# Reviewing a minibinder against FlgN

The target is the flagellar protein FlgN from Bacteriovoracales, possibly a single domain of it. The site is a long, mostly helical surface with a short loop at one end, and the binder is a 69-residue minibinder of two helices.

Target sequence: MDGAQELKLQLQTEAIADLWQEQCSLHTRLFELTCDEYTHLLASDMDELDESIEQKSLVIKDIEKLDLQRQALVKELNAQWEEAKIVKVKNLVEFLNANGQENNAQRIEKLNLILMDIIEKIQEQNKKNQIFLNKALISLRELKDSFAGGKKQFKTYGSNGATRSSLSK

Starting binder: MDDFFFLSDDKKKEYLVEKLYNLFKKLRRKFLRNFVKESEAMGKLAEFLGNDDKAKQAEEFLDDLFALL

The predicted pose of the binder on its target:
């Protein structure tokens, strides 16, 4: 590998590592916003909930953009370095370690672990948020329907251990 | 004009429940749109990261979501 090729690989590797850092930052923001959604659901702060949902939409678009950039950089590496044959991150790390980019390979490995952990936390919190929102919507639909269909009794009494009638709310 | 304040208590409750129901319905739709896009993006990332279980979980979240619709 001559000096021009080595410099090119170093610049490409730094760009990939920087993309991973930004993916971790965006997913951290996404997690924070997902927790905010839950807080606003619990407090019935509908304007704040709507704002959190809209801000998440913007972060998701940025995450999609970064993943497209990652796909392009990996494709460029595979086109320029026949021996790379990168399909998974472990192939990338192995290629980088074999070609003098050990510091960035180690950085990428650390960021992968952080990213997978954050993704799991987001998925778990989103599931909680979905369940809460669905339950709230079902309860409101039943209450709304009681006004349209006359004095029908809801059977939400005692379903959550409460002694209060749902019709009083 | 704020005619709401002249409604009976039962009519006030009905109006507020209807408004809140429609608001939650709108917010749930926005939330689900994000959920789909998030699951797709995370599935692609998990695939590259070599975690096939996380990619499969993203697909299962989408399937569960369709079952609720």
């Amino acid at each position: 590998m001559d000096g021009a090729q080595e410099l090119k690989l170093q610049l490409q590797t730094e760009a990939i590592a920087d993309l991973w850092q930004e993916q971790c930052s965006l997913h951290t923001r996404l997690f924070e916003l997902t927790c905010d959604e839950y807080t606003h659901l619990l407090a019935s702060d509908m304007d704040e909930l709507d704002e959190s949902i809209e801000q998440k939409s913007l972060v998701i678009k940025d995450i999609e953009k970064l993943d497209l950039q990652r796909q392009a950089l990996v494709k460029e590496l595979n086109a320029q370095w026949e021996e790379a044959k990168i399909v998974k991150v472990k192939n990338l790390v192995e290629f980088l370690n074999a070609n003098g980019q050990e510091n960035n390979a180690q950085r990428i490995e650390k960021l992968n672990l952080i990213l997978m952990d954050i993704i799991e936390k987001i998925q778990e919190q989103n599931k909680k948020n979905q369940i809460f929102l669905n339950k709230a919507l079902i309860s409101l639909r039943e209450l709304k329907d009681s006004f349209a269909g006359g004095k029908k009794q809801f059977k939400t009494y005692g379903s959550n251990g409460a002694t209060r009638s749902s019709l009083s709310k | 004009m704020d005619d709401f304040f002249f409604l009976s208590d039962d009519k006030k409750k009905e109006y507020l429940v209807e408004k809140l129901y429609n608001l939650f319905k709108k917010l749930r739709r926005k939330f689900l749109r994000n959920f789909v896009k998030e699951s797709e993006a995370m599935g692609k990332l998990a695939e590259f990261l070599g975690n096939d279980d996380k990619a499969k979980q993203a697909e299962e979240f989408l399937d569960d979501l369709f079952a609720l619709l």

The structures and binding effects described here, however plausible, are computed and have not been measured. Every mutation is in the binder, and each mutant is compared with the template, the best design up to that point.

## 1. Positions 24 and 58

This mutant changes phenylalanine 24 to tryptophan and alanine 58 to leucine. Phe24, in the first helix, rests on target Met46, Leu133, Ala136 and Leu140; Ala58, in the second, has no steady partner. Flag on this pair: a predicted affinity gain.

Trp24 keeps those contacts and reaches target Leu41, while Leu58 grazes target Gln123. The larger ring may fill the hydrophobic patch better, though neither mutation is tested alone. Both enter the template.

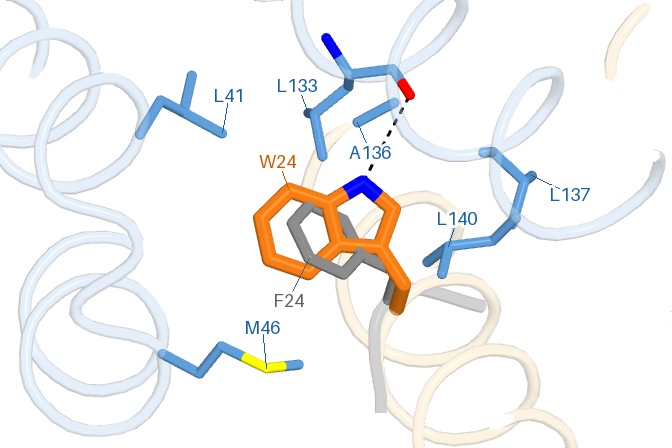
Phenylalanine 24 to tryptophan near target Leu41, Met46, Leu133 and Leu140, with the old side chain gray, the new one orange and target residues blue. Each close-up shows one of several predicted models, with close polar atoms joined by dashes; the description keeps to bonds found in a majority of the models.

## 2. Positions 27, 35 and 65

The mutations are leucine 27 to alanine, phenylalanine 35 to serine and leucine 65 to serine. Leu27 touches target Met46, Leu49 and Asp50, Phe35 lies on target Asn126, Lys127 and Gln130, and Leu65 brushes Gln130. Introduce all three and what you get is a predicted improvement in binding.

Ala27 and Ser35 make only light contact, Ser65 hydrogen-bonds to Gln130, and Trp24 gains target Ser44 and Phe132. Serines plausibly suit this polar stretch, and less bulk may let the tryptophan settle. All three are carried forward.

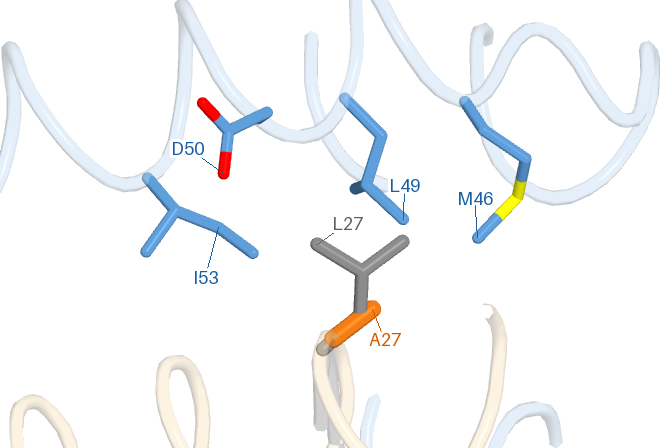
Leucine 27 to alanine beside target Met46, Leu49, Asp50 and Ile53.

## 3. Positions 45 and 48

Leucine 45 to methionine is paired with phenylalanine 48 to leucine, late in the first helix. Leu45 touches target Trp20 and Asp67; Phe48 nestles among target Trp20, Arg70, Val74 and loop residues Ile86 to Val89. Predicted affinity stays about the same.

Leu48 retains only Arg70, Lys88 and Val89, while Met45 trades Asp67 for target Leu115 and Ile119, perhaps compensating. The template stands.

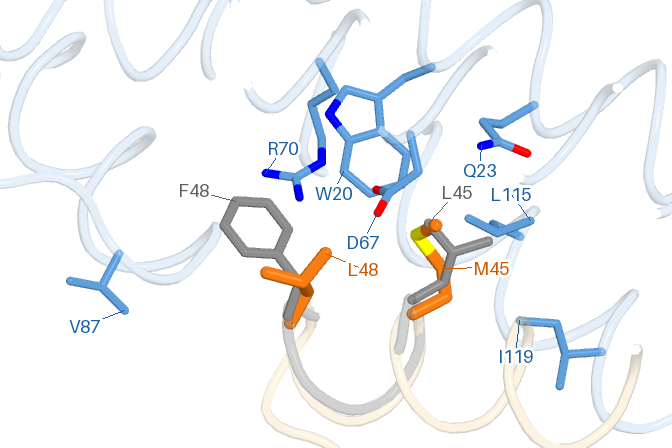
Leucine 45 to methionine and phenylalanine 48 to leucine near target Trp20, Arg70, Leu115 and Ile119.

## 4. Positions 48 and 65

Phenylalanine 48 to leucine now comes with serine 65 to alanine, altering the ring by the target loop and the hydrogen-bond partner of target Gln130. Once these are adopted, the binder is predicted to hold the target more loosely.

Leu48 packs only against target Arg70, though its backbone bond to Val89 survives, and Ala65 has no hydroxyl to offer. Either loss could matter. Neither mutation is kept.

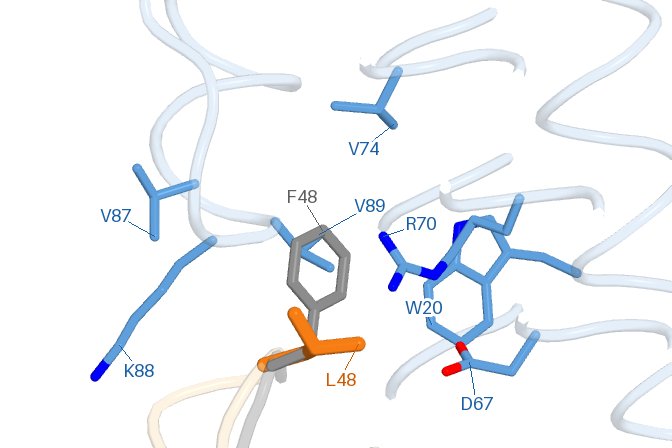
Phenylalanine 48 to leucine among target Trp20, Arg70, Val74 and Val89.

## 5. Positions 13 and 49

Here the changes are lysine 13 to tyrosine and leucine 49 to histidine. Lys13 touches target Phe147, and the binder's Leu49 meets target Trp20, Val89, Asn112, Leu115 and Met116. The pair is evaluated for binding, and the computed call is neutral.

Tyr13 stays on Phe147. His49 keeps Met116 and hydrogen-bonds to Asn112, which may offset its lost hydrophobic contacts. The template is unchanged.

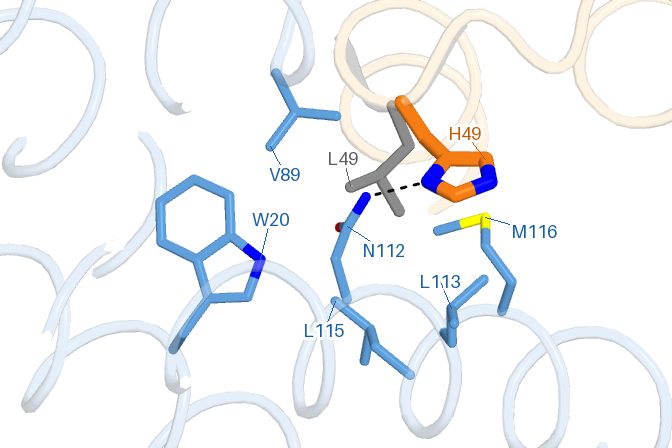
Leucine 49 to histidine near target Trp20, Asn112 and Met116.

## 6. Positions 41, 48 and 68

This mutant combines alanine 41 to valine, phenylalanine 48 to isoleucine and leucine 68 to valine. Ala41 grazes target Ile63 and Glu64, Phe48 sits against the target loop, and Leu68 touches target Gln130. Flag on this set: a large predicted affinity loss.

Val41 packs more closely and Val68 shifts to target Asn134. Ile48 packs only on target Arg70, and binder Glu47 loses its backbone bond to target Lys88. A poorly filled pocket is a likely contributor, and the set is dropped.

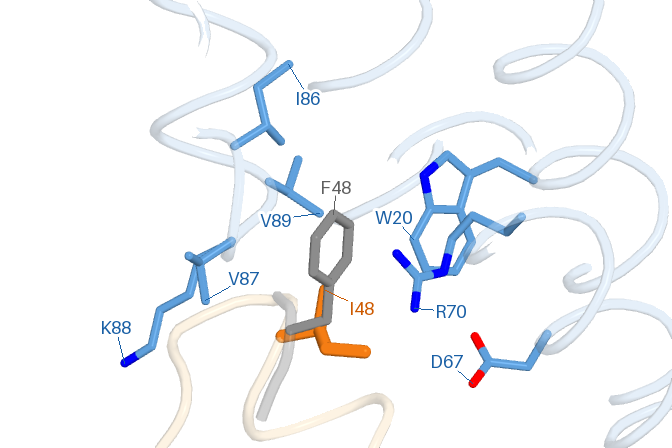
Phenylalanine 48 to isoleucine beside target Trp20, Arg70 and Ile86 to Val89.

## 7. Positions 38 and 50

Glutamate 38 to serine accompanies glycine 50 to arginine. Glu38 packs on target Leu30 and Ile60, forms a salt bridge with Lys56 and hydrogen-bonds to Asn126. Gly50, in the binder's turn, skims target Lys88. Introduce the pair and the model gives a steep decline in binding.

Ser38 retains only Ile60, and Arg50 gains no partner. The lost polar bonds may count, but glycine also permits turn conformations that other residues resist. The template stays.

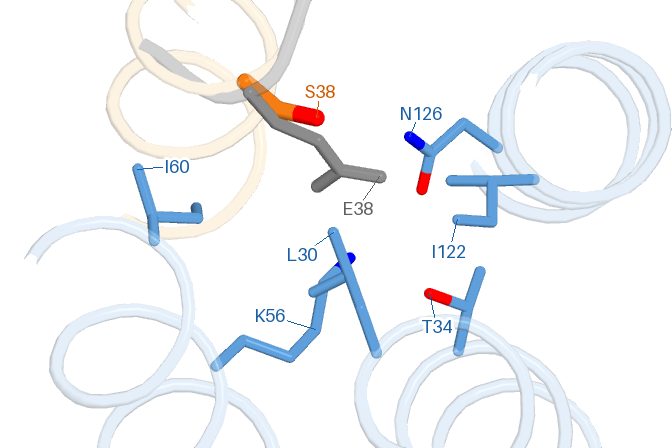
Glutamate 38 to serine near target Leu30, Lys56, Ile60 and Asn126.

## 8. Positions 38 and 48

The mutations are glutamate 38 to aspartate, at the contact with target Lys56 and Asn126, and phenylalanine 48 to tryptophan, against the target loop. Predicted affinity for this mutant holds roughly level.

Asp38 preserves both polar bonds but loses target Leu30. Trp48 keeps the phenylalanine's partners and adds target Leu92, suggesting room for a larger aromatic. Neither is carried forward.

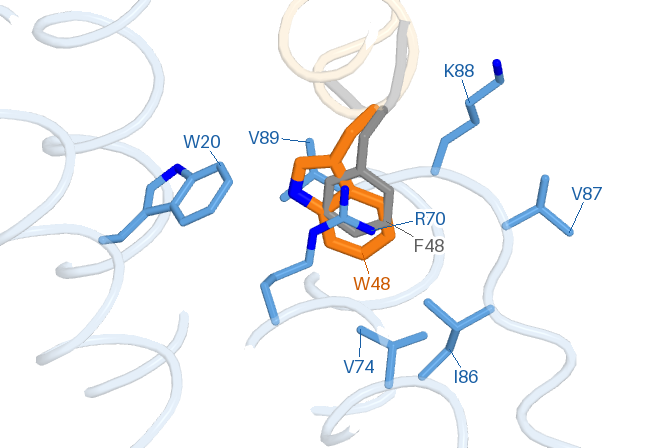
Phenylalanine 48 to tryptophan among target Trp20, Arg70, Val74 and Ile86 to Val89.

## 9. Positions 28 and 49

This mutant changes arginine 28 to histidine and leucine 49 to alanine. Arg28 lies on target Leu133 and Leu137 and hydrogen-bonds to Asn134; Leu49 covers the patch around target Met116. With both adopted, the binder is expected to bind about as before.

His28 reproduces the arginine's contacts. Ala49 keeps Met116 and makes a backbone bond to target Asn112, so bulk here seems dispensable. The template remains.

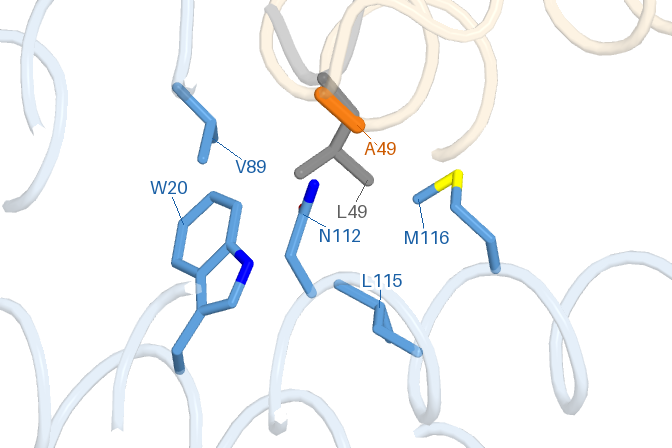
Leucine 49 to alanine near target Trp20, Val89, Asn112 and Met116.

## 10. Positions 31 and 34

Phenylalanine 31 to valine joins asparagine 34 to valine, midway along the first helix. Phe31 touches target Glu37, Asn129, Gln130 and Leu133; Asn34 bonds to the backbone of target Ile53 and packs on Ser57 and Ile60. The computed call on binding is unfavorable.

Val31 loses Asn129 and Gln130 while picking up target Leu49. Val34 touches target Ile53 and Lys56 without the hydrogen bond. Valine's short reach and low helix propensity may both contribute, and neither mutation is kept.

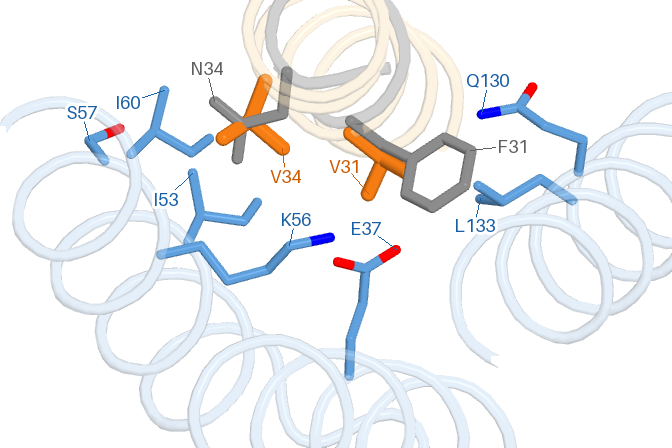
Phenylalanine 31 to valine and asparagine 34 to valine near target Glu37, Ile53, Ser57 and Leu133.

## 11. Positions 38, 50 and 68

The set is glutamate 38 to aspartate, glycine 50 to leucine and leucine 68 to arginine. The original residues meet target Lys56, Lys88 and Gln130, respectively. Flag on these three: a large drop in predicted affinity.

Asp38 loses the salt bridge this time, Leu50 moves onto target Met116, and Arg68 brings positive charge near target Lys127. Since mutant 8 tolerates aspartate, the altered turn and charge repulsion are likelier causes. The set is discarded.

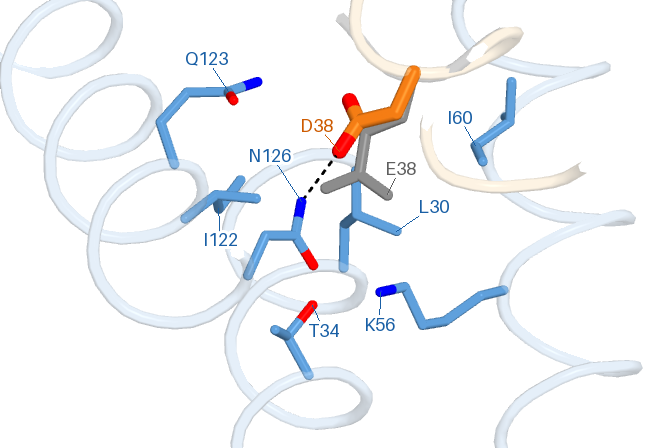
Glutamate 38 to aspartate near target Lys56, Ile60 and Asn126.

## 12. Positions 14, 49 and 65

This mutant carries glutamate 14 to alanine, leucine 49 to methionine and serine 65 to glycine. Glu14 touches target Phe147, Leu49 the Met116 patch, and Ser65 bonds to target Gln130. Introduce them and predicted binding declines.

Ala14 and Met49 keep most of the old contacts, but Gly65 has no steady partner. As in mutant 4, the serine's hydrogen bond is gone, and glycine may also weaken the helix. The template stands.

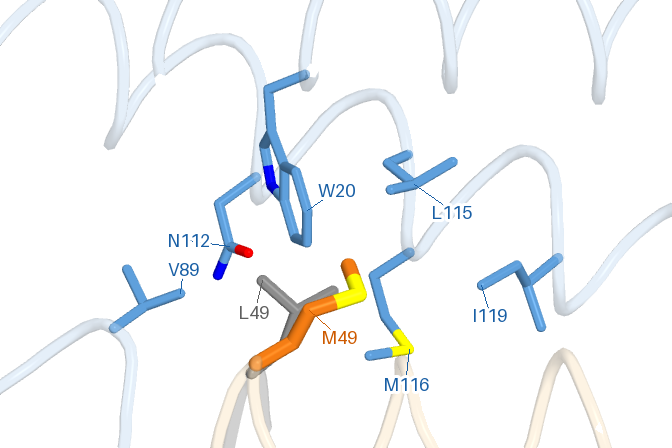
Leucine 49 to methionine near target Trp20, Asn112, Leu115 and Met116.

## 13. Positions 35 and 42

Serine 35 to glutamate is paired with methionine 42 to serine. Ser35 grazes target Gln130, while Met42 packs against target His27, Ile119 and Ile122. Predicted affinity goes down sharply.

Glu35 gains a hydrogen bond to target Asn126, but Ser42 hardly reaches His27 and Ile119. A gap beside the isoleucines probably outweighs the new bond, although the glutamate could share responsibility. Both are dropped.

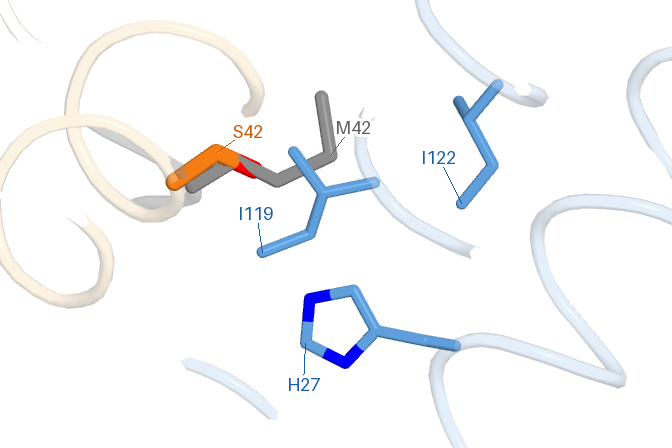
Methionine 42 to serine beside target His27, Ile119 and Ile122.

## 14. Positions 13, 18 and 38

The changes are lysine 13 to glutamine, glutamate 18 to leucine and glutamate 38 to leucine. Lys13 touches target Phe147, Glu18 brushes target Lys144, and Glu38 bonds to target Lys56 and Asn126. Once these are adopted, modelled binding is much as before.

Gln13 keeps Phe147 and Leu18 packs on Lys144. Leu38 retains only target Ile60, while binder Ser35 now bonds to Asn126 and Gln130. The salt bridge thus appears replaceable, which points toward Gly50 in mutant 7. The template is retained.

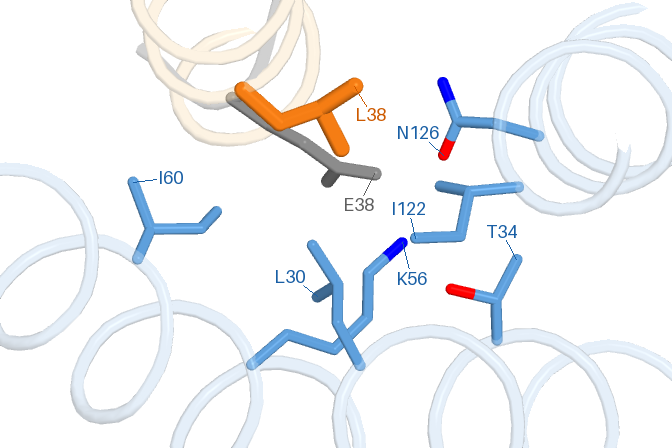
Glutamate 38 to leucine near target Lys56, Ile60 and Asn126.

## 15. Positions 48 and 51

Phenylalanine 48 to glutamine comes with asparagine 51 to valine. Phe48 occupies the pocket by the target loop, and Asn51, in the binder's turn, touches target Met116. Evaluated for binding, the pair receives a strongly unfavorable prediction.

Gln48 hydrogen-bonds to target Arg70 and the Val87 backbone but gives up the hydrophobic packing. Val51 still touches Met116. Polar bonds seem a poor substitute for the ring, and valine may also strain the turn. Neither is kept.

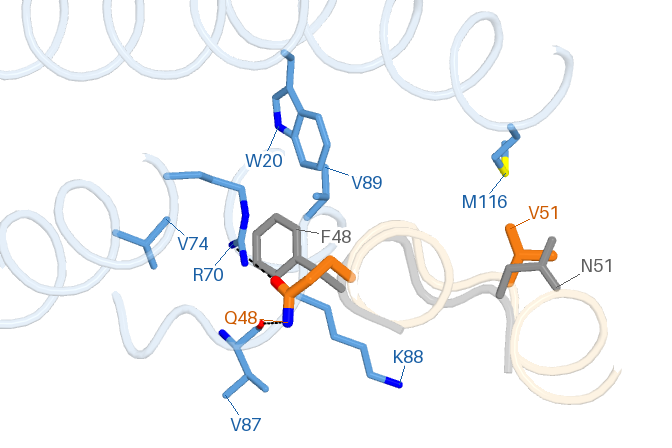
Phenylalanine 48 to glutamine and asparagine 51 to valine near target Arg70, Val87 and Met116.

## 16. Positions 13, 46 and 58

This mutant combines lysine 13 to tyrosine, alanine 46 to glutamine and leucine 58 to glutamine. The old residues touch target Phe147, Met116 and Gln123, respectively. Flag on this combination: a large predicted affinity loss.

Tyr13 adds target Leu143 and Gln58 bonds to Gln123, but Gln46 leaves Met116 and binder Met42 loses target His27 and Ile122. Mutant 5 tolerates the tyrosine, so the glutamines may be disturbing the central packing. The template stays.

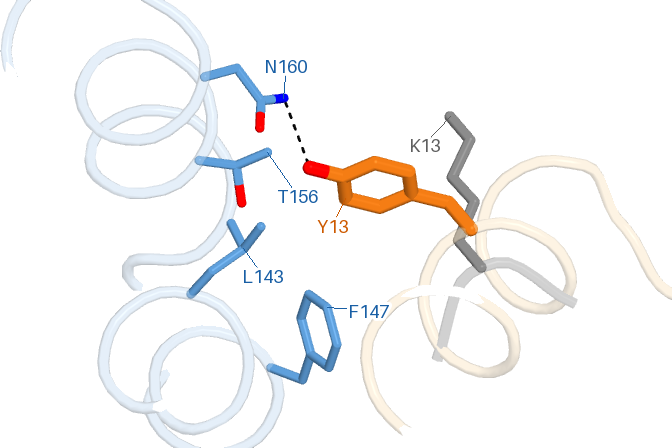
Lysine 13 to tyrosine near target Leu143 and Phe147.

## 17. Positions 47, 50 and 61

The mutations are glutamate 47 to methionine, glycine 50 to isoleucine and phenylalanine 61 to isoleucine. Glu47 makes a backbone bond to target Lys88, which Gly50 skims, and Phe61 lies on target Asn126, Lys127 and Gln130. Introduce these and the expected result is far weaker binding.

Met47 keeps the bond, Ile50 meets target Met116, and Ile61 only grazes target Gln123. The lost ring and altered turn are both plausible causes. The set is dropped.

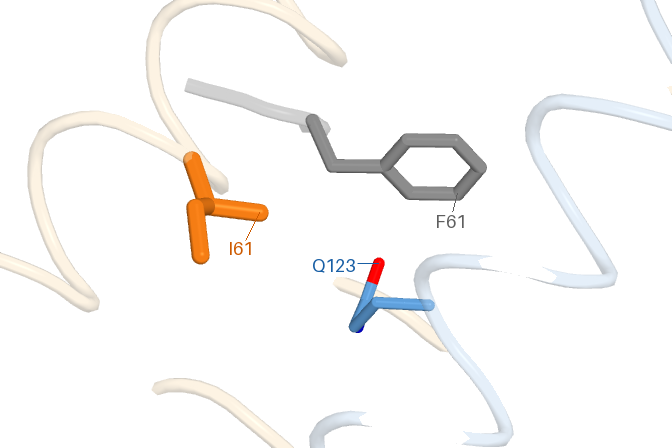
Phenylalanine 61 to isoleucine near target Gln123, with the old binder laid onto the new pose.

## 18. Positions 31 and 44

Phenylalanine 31 to tyrosine accompanies lysine 44 to asparagine. Phe31 sits among target Glu37, Asn129, Gln130 and Leu133, and Lys44 brushes target Asp67. Predicted affinity is essentially unchanged.

Tyr31 keeps the ring contacts and adds hydrogen bonds to target Asn126, while Asn44 remains peripheral. The contacts do not explain why those bonds bring no gain. Neither mutation is adopted.

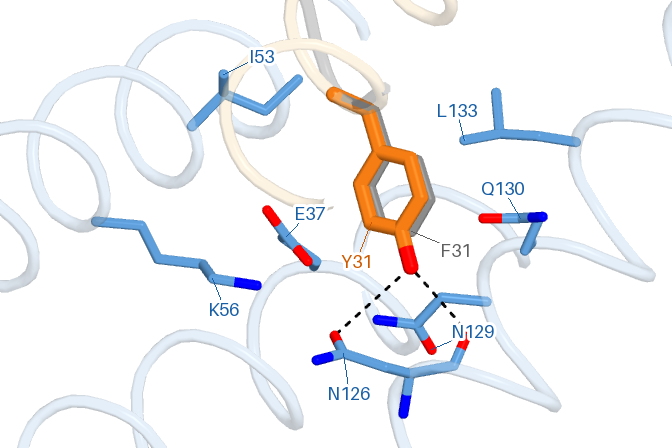
Phenylalanine 31 to tyrosine near target Glu37, Asn126, Gln130 and Leu133.

## What FlgN wants from a binder

The best design is mutant 2, carrying Trp24, Ala27, Ser35, Leu58 and Ser65. It is predicted to bind far better than the start, with a confidently modelled interface.

Final binder: MDDFFFLSDDKKKEYLVEKLYNLWKKARRKFLRNSVKESEAMGKLAEFLGNDDKAKQLEEFLDDSFALL

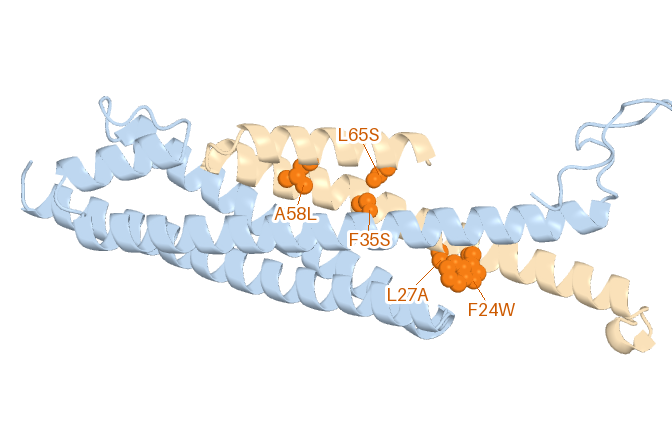
The final complex, with the target pale blue, the binder pale orange and side chains that differ from the start as orange spheres.

Mutations always come in groups here, so preferences at single positions are inferences. The predictions favor large hydrophobic anchors along the binder's first helix: tryptophan at 24 against the target's Leu41 and Leu133 patch, phenylalanine or tyrosine at 31, methionine at 42 against target Ile119 and Ile122, and phenylalanine or tryptophan at 48 beside the target loop.

Around these, they favor small residues at binder positions 27, 35 and 46, Asn34 for its bond to the target backbone, Leu58 and Phe61 on the second helix, and Ser65 facing target Gln130. Positions 13, 28, 38 and 49 accept some variety.

The predictions argue against replacing binder Gly50, since every mutant that does so fares far worse. They also disfavor small or polar replacements for the anchors, and positive charge near target Lys127. In these models, an added hydrogen bond is no reliable substitute for a well-filled hydrophobic pocket.